User: My target is an acyltransferase from Pseudomonadota: MLAVLALFAWAGVAHAEWTADALLKALAERPAGQSRYTETKTSALLKEPLKSSGTLRFKKPAFLEKHVQTPFEEILTVDGERMTWEKPAAHKKHTMALRDFPVVWGFIESMRATLNGDAKTLQRFYKVRLDGDERQWSLVLLPSDIDMAQFIRVIRIGGSKTQLATVEIEEAGGDRTLMTLSEETK

The starting design is a 64-residue minibinder: MSKKISKKEKKFYKKKAKKEYKLKKKIRKKKGEESIEELRDEVREFLMANPGGISALFDFLEEE

Predicted starting complex, target first:
């Protein structure tokens, strides 16, 4: 614990709450980066979960790339208000404007806006709540309107300080996705 | 003020829901392990790694 302010004798030291705003401000200072992930999707359509893995890359102000490497290669790239996704083995590629698909846009921003600490954009789609503290927090995203709530029940992003560790997505239809992230060094 | 689902996106999700319903019926009708394995790739492609039906949007855009 620190000391730089150790000469401050605070009676009943107030534990400053690690708020969603504090977290997002700290994330906004974070440099661009890359993480590897594993992802498990659970659905009533299958008895066994689906597993996938790949990389996530983000760069300010508005770039996000999800590169699924297993079991099938797929590249989802978001830059600004445009999304491009591609199936390289099939030589197919599509580009679209996120504004044409607001629910899809909300799913995209749950990751992009959080990684970049863009509170304004995140609050456009979600009511934002933080549980826990700086060492172990859970950022809870609840759809801000009834139309979006028909597709997204809740998204929970867990981490420590400025490091995201998990993303859990609960779709209204019962499908669940758990993404586990590990930061790549170098 | 609020971000409302567009007519185009509503059409996409309606098509996705119909496809899900058809897959559930196929699963109920096909009970052998060979039949389930045949459907496994179709269901996996429908679900894909991207939540919110993002992967299924690819097929929707090709049809439009």
């Amino acid at each position: 614990m620190l000391a730089v302010l150790a000469l401050f004798a605070w009676a009943g030291v107030a534990h400053a709450e690690w708020t969603a705003d504090a977290l997002l401000k700290a994330l906004a200072e974070r440099p661009a980066g890359q993480s590897r992930y594993t992802e498990t999707k659970t659905s009533a359509l299958l008895k066994e979960p689906l597993k996938s893995s790949g990389t996530l890359r983000f760069k300010k102000p508005a770039f996000l790339e999800k590169h699924v490497q297993t079991p099938f290669e797929e590249i989802l790239t978001v830059d600004g208000e445009r999304m491009t996704w591609e199936k390289p083995a099939a030589h197919k590629k599509h580009t679209m404007a996120l504004r044409d698909f607001p629910v899809v846009w909300g799913f995209i921003e749950s990751m992009r806006a959080t990684l970049n600490g863009d509170a304004k954009t995140l609050q456009r789609f979600y009511k934002v709540r933080l549980d826990g503290d700086e060492r172990q927090w859970s950022l809870v995203l609840l759809p801000s309107d009834i139309d979006m709530a028909q597709f997204i029940r809740v998204i929970r992003i867990g981490g420590s300080k400025t490091q995201l560790a998990t993303v859990e997505i609960e779709e209204a239809g019962g499908d669940r996705t758990l993404m586990t992230l590990s930061e790549e060094t170098k | 003020m609020s971000k409302k689902i567009s007519k185009k996106e509503k059409k996409f999700y309606k098509k996705k829901a119909k496809k899900e319903y058809k897959l559930k019926k196929k699963i109920r009708k096909k009970k052998g392990e060979e039949s389930i394995e045949e459907l496994r790739d179709e269901v996996r492609e429908f679900l894909m790694a991207n939540p919110g039906g993002i992967s299924a949007l690819f097929d929707f855009l090709e049809e439009e």

How does it sit on the target?

Reply: Its first helix sets Glu9 against the backbone of target Val103 and Val104. Its second helix covers target Leu45, Leu46 and Leu50, and the following loop reaches target Phe107. Its third helix lays Ile54, Leu57, Phe58 and Leu61 on a largely nonpolar surface. All structures and outcomes here are computed predictions, with no experiment to confirm them.

User: What happens with binder Ala49 to Ser, Leu61 to Met and Glu62 to Lys?

Reply: This candidate is a far poorer predicted binder, with no reliable placement. Originally, Ala49 touches target Val68, Leu61 meets target Phe101, and Glu62 forms a salt bridge with target Lys92. Reversing that charge may create repulsion, though the three effects cannot be separated.

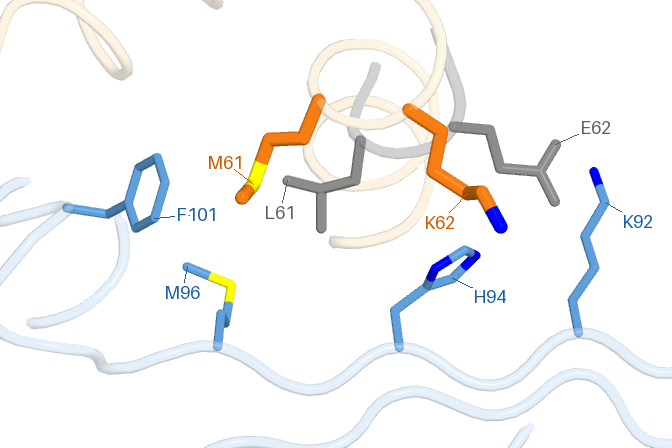
Glu62 to Lys and Leu61 to Met near target Lys92 and Phe101, with old side chains gray, new ones orange and target residues blue. Here and below, any dashes link polar atoms that lie close in one sampled model; only those that persist from model to model count as bonds in the text.

User: And Lys3 to Arg with Glu9 to Phe?

Reply: The pair is predicted to be harmful, leaving the pose uncertain. Lys3 only grazes the target, but Glu9 hydrogen-bonds to the backbone of target Val103 and Val104. A phenyl ring cannot do that, making it the likelier cause.

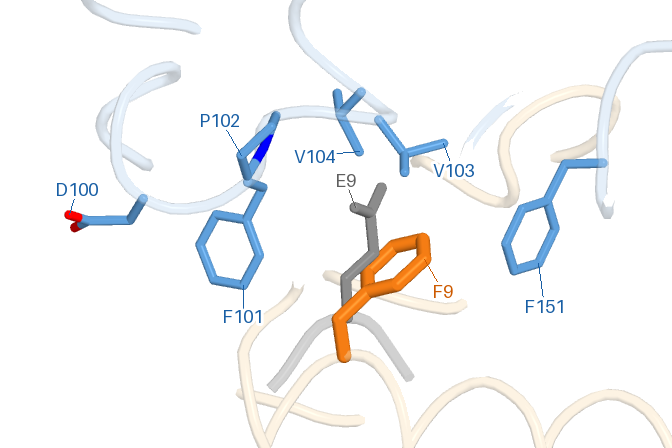
Glu9 to Phe beside target Phe101, Val103 and Val104.

User: What about Glu20 to Tyr and Phe58 to Ile?

Reply: The modelled interface deteriorates, and no clear pose emerges. Replacing Glu20 removes a like charge near target Asp175, but any benefit may be outweighed by losing the Phe58 ring against target Trp85 and His94.

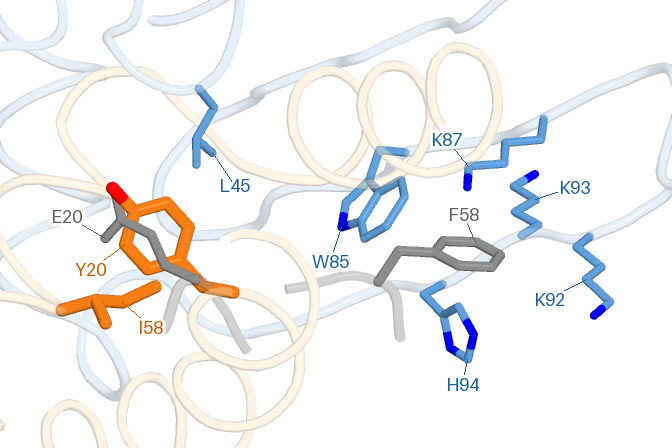
Phe58 to Ile and Glu20 to Tyr, overlaid on the earlier pose, with target Leu45, Trp85 and His94.

User: Lys3 to Ala, Ile27 to Val and Glu45 to Tyr?

Reply: They give a poorer predicted binder whose position is unresolved. Tyrosine cannot keep the Glu45 salt bridge to target Lys87, and valine offers target Leu45 less surface than Ile27 does. Either loss could matter.

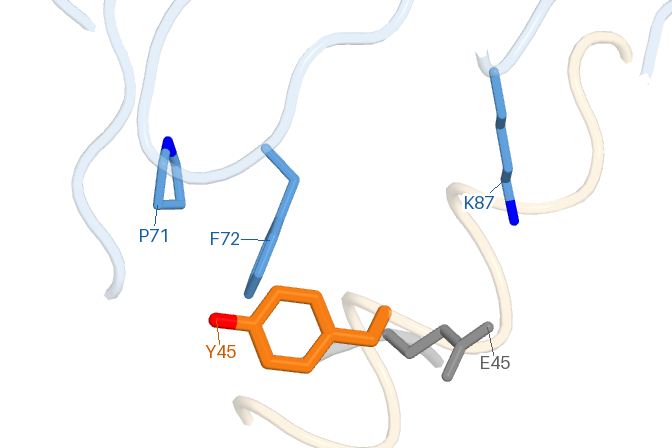
Glu45 to Tyr, overlaid on the earlier pose, near target Phe72 and Lys87.

User: How does Ile27 to Phe fare alone?

Reply: It is predicted to be deleterious. Ile27 rests on target Leu45, where a rigid ring may fit badly, but there is no dependable pose to show this.

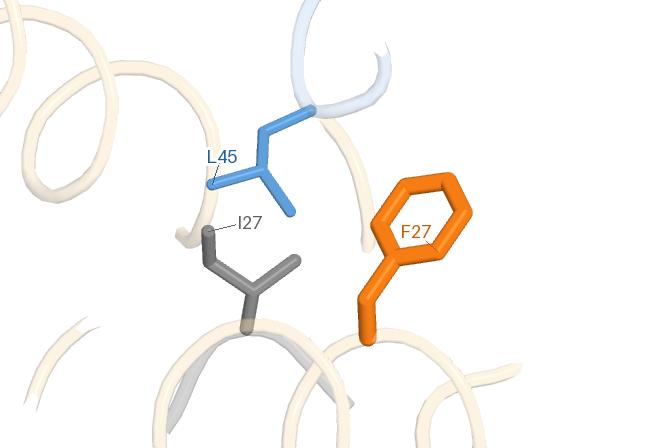
Ile27 to Phe beside target Leu45.

User: And Glu9 to Thr?

Reply: The modelled interface deteriorates sharply, and the binder has no settled position. Threonine is polar, but probably too short to replace the carboxylate's hydrogen bonds to the backbone of target Val103 and Val104. This single change points to Glu9 as an anchor.

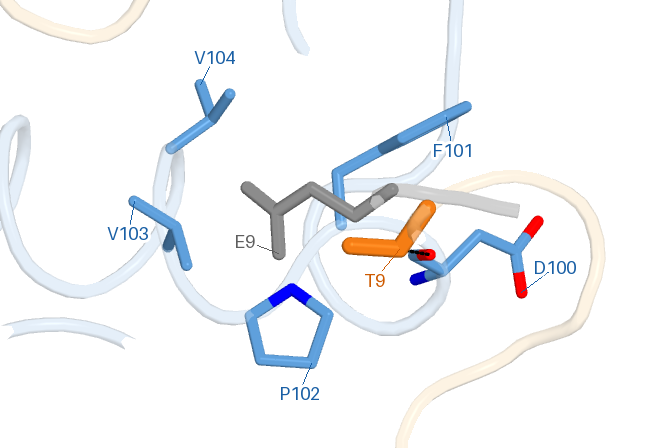
Glu9 to Thr near target Pro102, Val103 and Val104.

User: What of Ile5 to Met, Glu9 to Phe and Tyr13 to Val?

Reply: Together they are predicted to be harmful, with no trustworthy pose. Ile5 and Tyr13 both lie against target Val103 and Phe151. Shrinking Tyr13 may loosen that patch, while the Glu9 anchor is again removed.

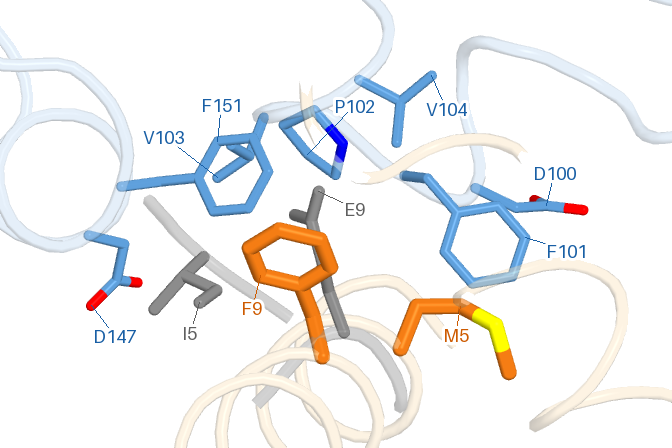
Glu9 to Phe and Ile5 to Met near target Val103, Asp147 and Phe151.

User: Ile5 to Val, Asn50 to Phe and Phe58 to Asp?

Reply: This is a poorer predicted binder that cannot be placed reliably. Phenylalanine forfeits the Asn50 hydrogen bonds to target Lys66 and Glu74, and aspartate puts a charge where Phe58 meets target Trp85. Both are plausible mismatches.

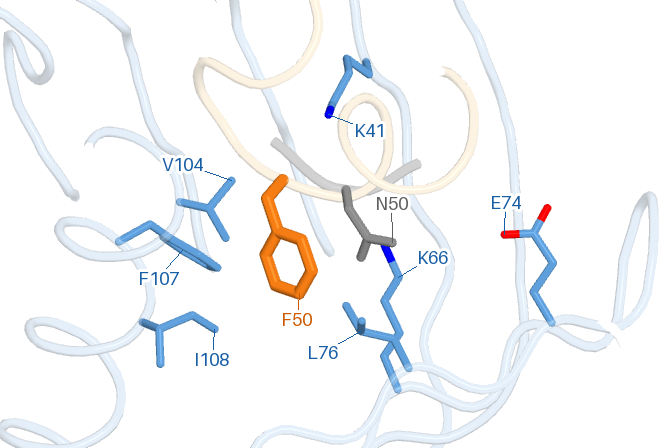
Asn50 to Phe near target Lys41, Lys66 and Glu74.

User: What about Asp59 to Glu?

Reply: The modelled interface improves, and this becomes the working design. Asp59 only brushes target Trp85, whereas Glu59 lies against it and forms a salt bridge with target Lys92. The extra methylene apparently brings the same charge within reach of a partner.

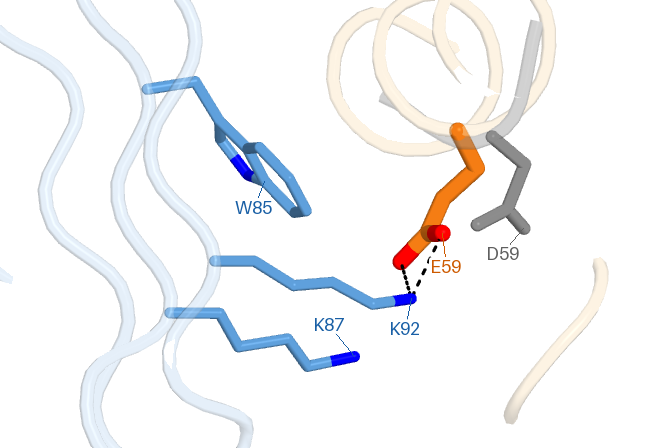
Asp59 to Glu beside target Trp85 and Lys92.

User: And Lys4 to Glu with Phe58 to Ile?

Reply: The pair is predicted to be very harmful, and the pose becomes uncertain. In the working design, Phe58 nestles among target Met83, Trp85, His94, Thr95 and Met96, a site isoleucine may fill poorly. Lys4 makes little contact, although glutamate there could repel target Asp147.

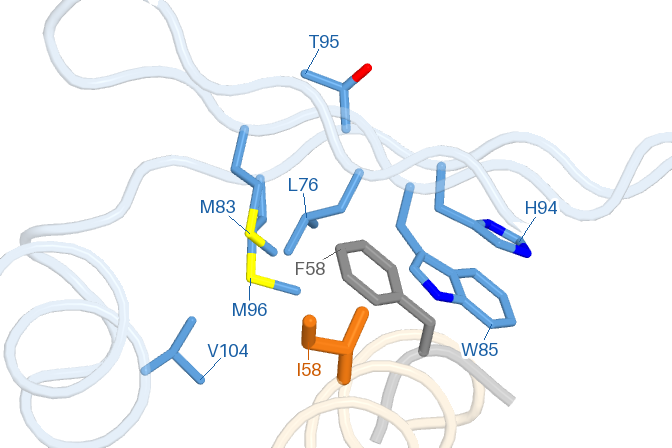
Phe58 to Ile among target Met83, Trp85, His94 and Met96.

User: How about Ile5 to Met and Arg40 to Tyr?

Reply: This is a better predicted binder, so both changes carry forward. Met5 keeps the contacts with target Val103 and Phe151 and adds a backbone hydrogen bond to target Asp147. Tyr40 rests against target Lys47, where arginine puts a like charge, and binder Glu37 gains a salt bridge to that lysine. Relieved repulsion may contribute, but neither change is isolated.

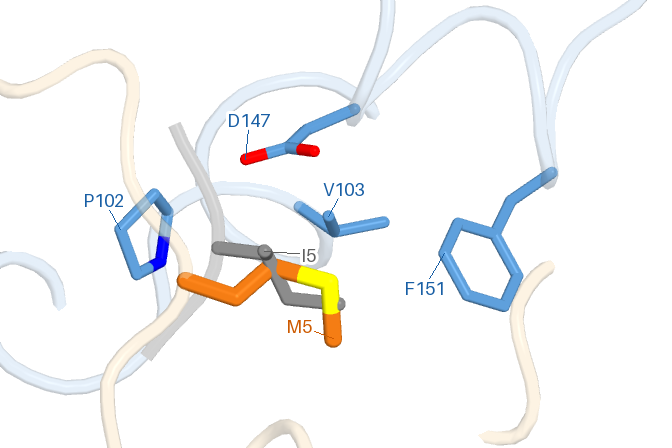
Ile5 to Met near target Val103, Asp147 and Phe151.

User: Glu9 to Phe with Leu47 to Val?

Reply: The modelled interface deteriorates greatly, leaving no credible pose. Leu47 touches target Leu45 and Leu46, and its backbone bonds to target Lys41. Shortening it could matter, but the lost Glu9 hydrogen bonds are the stronger suspect.

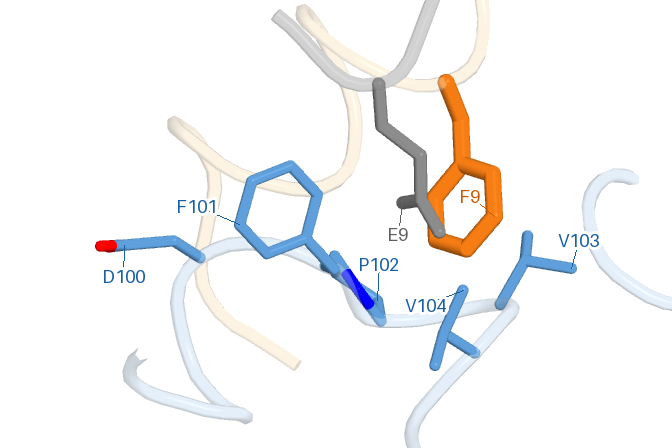
Glu9 to Phe, overlaid on the earlier pose, near target Val103 and Val104.

User: What about Lys3 to Leu, Leu47 to Val and Gly52 to Leu?

Reply: They are predicted to be beneficial, and all join the working design. Leu3 reaches target Phe125 and Asp145, while Val47 meets target Ser43, Leu46 and Leu50. Leu52 keeps glycine's backbone bond to target Glu171 and adds nonpolar contact with target Phe107, Phe151 and Ile152, plausibly filling vacant space. Backbone bonding to target Lys41 shifts to binder Met48 and Asn50, and the Glu37 salt bridge disappears. Credit cannot be divided, but valine's acceptance here further implicates Phe9 in the previous candidate.

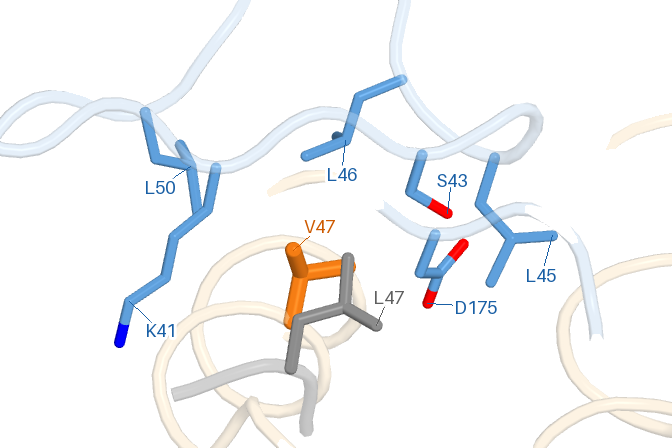
Leu47 to Val near target Ser43, Leu46 and Leu50.

User: And Arg44 to Pro with Ile54 to Thr?

Reply: That makes a much poorer predicted binder. Pro44 loses arginine's contacts with target Leu46 and Leu50 and may distort the second helix, where neighboring residues also lose contacts. The smaller, more polar Thr54 still touches target Val104 but lets go of Phe107.

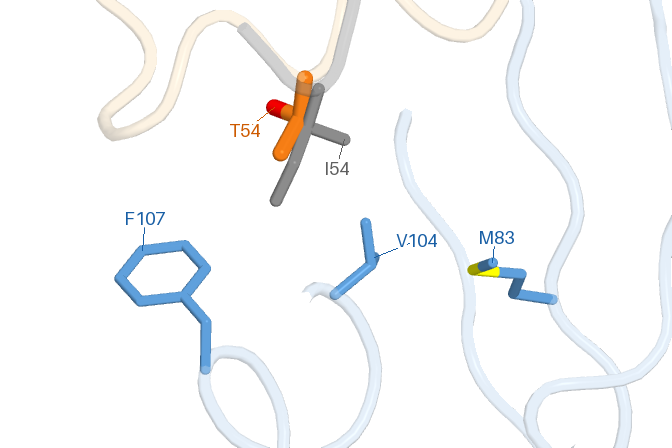
Ile54 to Thr near target Val104 and Phe107.

User: What does Leu52 to Phe do?

Reply: It is predicted to be strongly deleterious. The ring keeps leucine's nonpolar partners and adds target Val103, but the backbone bond to target Glu171 disappears, and binder Pro51 leaves target Ile169 and Thr177. The extra bulk probably displaces the loop.

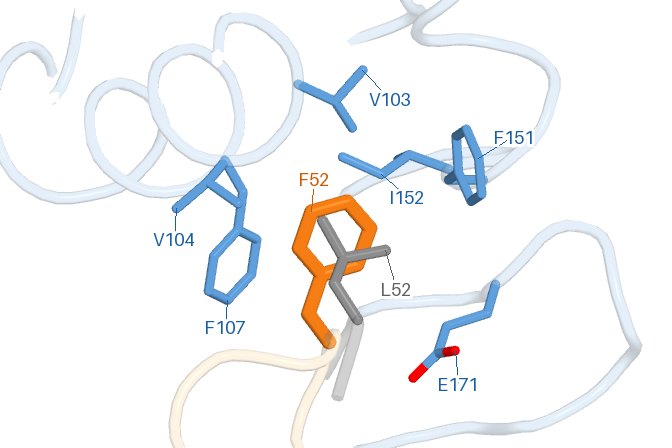
Leu52 to Phe among target Phe107, Phe151, Ile152 and Glu171.

User: Val43 to Met and Phe46 to Glu?

Reply: The modelled interface deteriorates. Met43 keeps target Leu45 but loses Leu46, and Glu46 gives up phenylalanine's contact with target Leu45. A charged side chain likely suits this greasy loop poorly, despite contacts gained elsewhere.

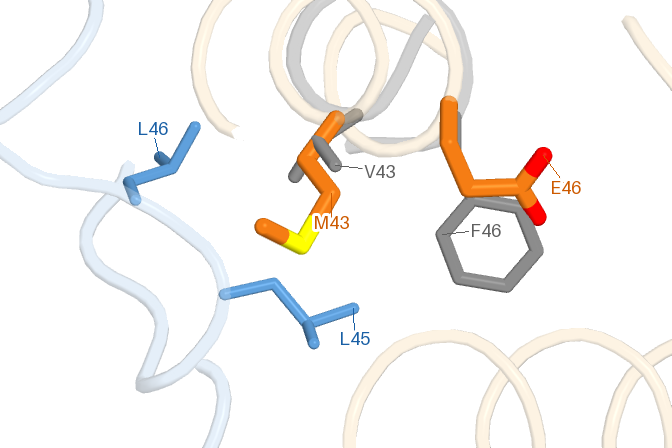
Val43 to Met and Phe46 to Glu beside target Leu45 and Leu46.

User: How about Lys4 to Leu, Ile54 to Phe and Leu61 to Ile?

Reply: The combination is predicted to be very harmful. Leu4 stays peripheral, Ile61 keeps target Met96 and Phe101, and Phe54 adds target Leu76, Met83 and Ile108 to isoleucine's partners. Binder Ile27 loses target Leu45, hinting at a shift, but the contacts do not explain so large a decline.

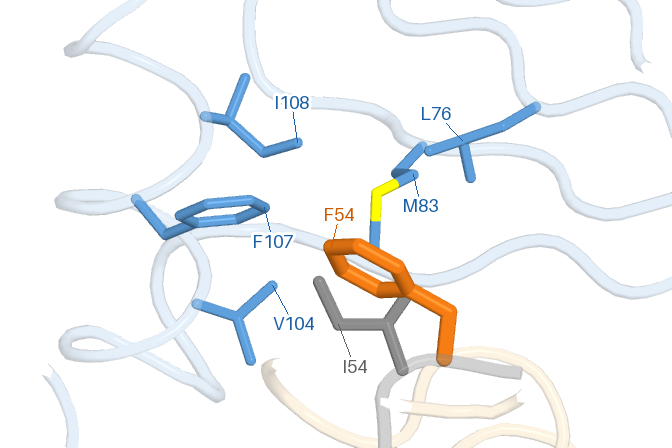
Ile54 to Phe among target Leu76, Met83, Val104, Phe107 and Ile108.

User: Which design comes out best overall?

Reply: The one carrying Lys3 to Leu, Ile5 to Met, Arg40 to Tyr, Leu47 to Val, Gly52 to Leu and Asp59 to Glu. It is a far better predicted binder than the start, with a confidently modelled interface: MSLKMSKKEKKFYKKKAKKEYKLKKKIRKKKGEESIEELYDEVREFVMANPLGISALFEFLEEE

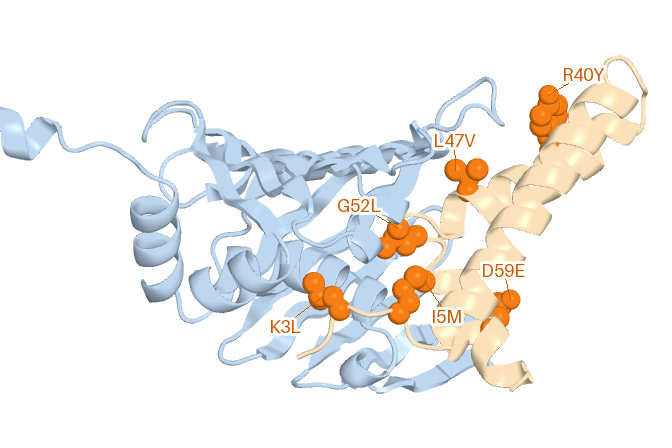
The final complex, with the target pale blue, the binder pale orange and side chains that differ from the start as orange spheres.

User: What does this target want from a binder?

Reply: The predictions favor glutamate at binder position 9 to bond with the backbone of target Val103 and Val104, and at 59 to reach target Lys92. They also favor well-fitted nonpolar side chains: Phe58 against target Trp85 and His94, Leu52 and Ile54 around target Phe107, and Ile27, Val43, Phe46 and Val47 over the target's Leu45 loop. Leu3, Met5 and Tyr40 appear in favorable combinations, though only positions 9, 27, 52 and 59 are changed alone.

They disfavor replacing Glu9 or putting phenylalanine at 27 or 52. Less directly, they argue against proline in the second helix, acidic residues at 46 or 58, threonine or phenylalanine at 54, and positive charges facing target Lys47 or Lys92. Added bulk looks useful where it fills space without disturbing existing hydrogen bonds and packing.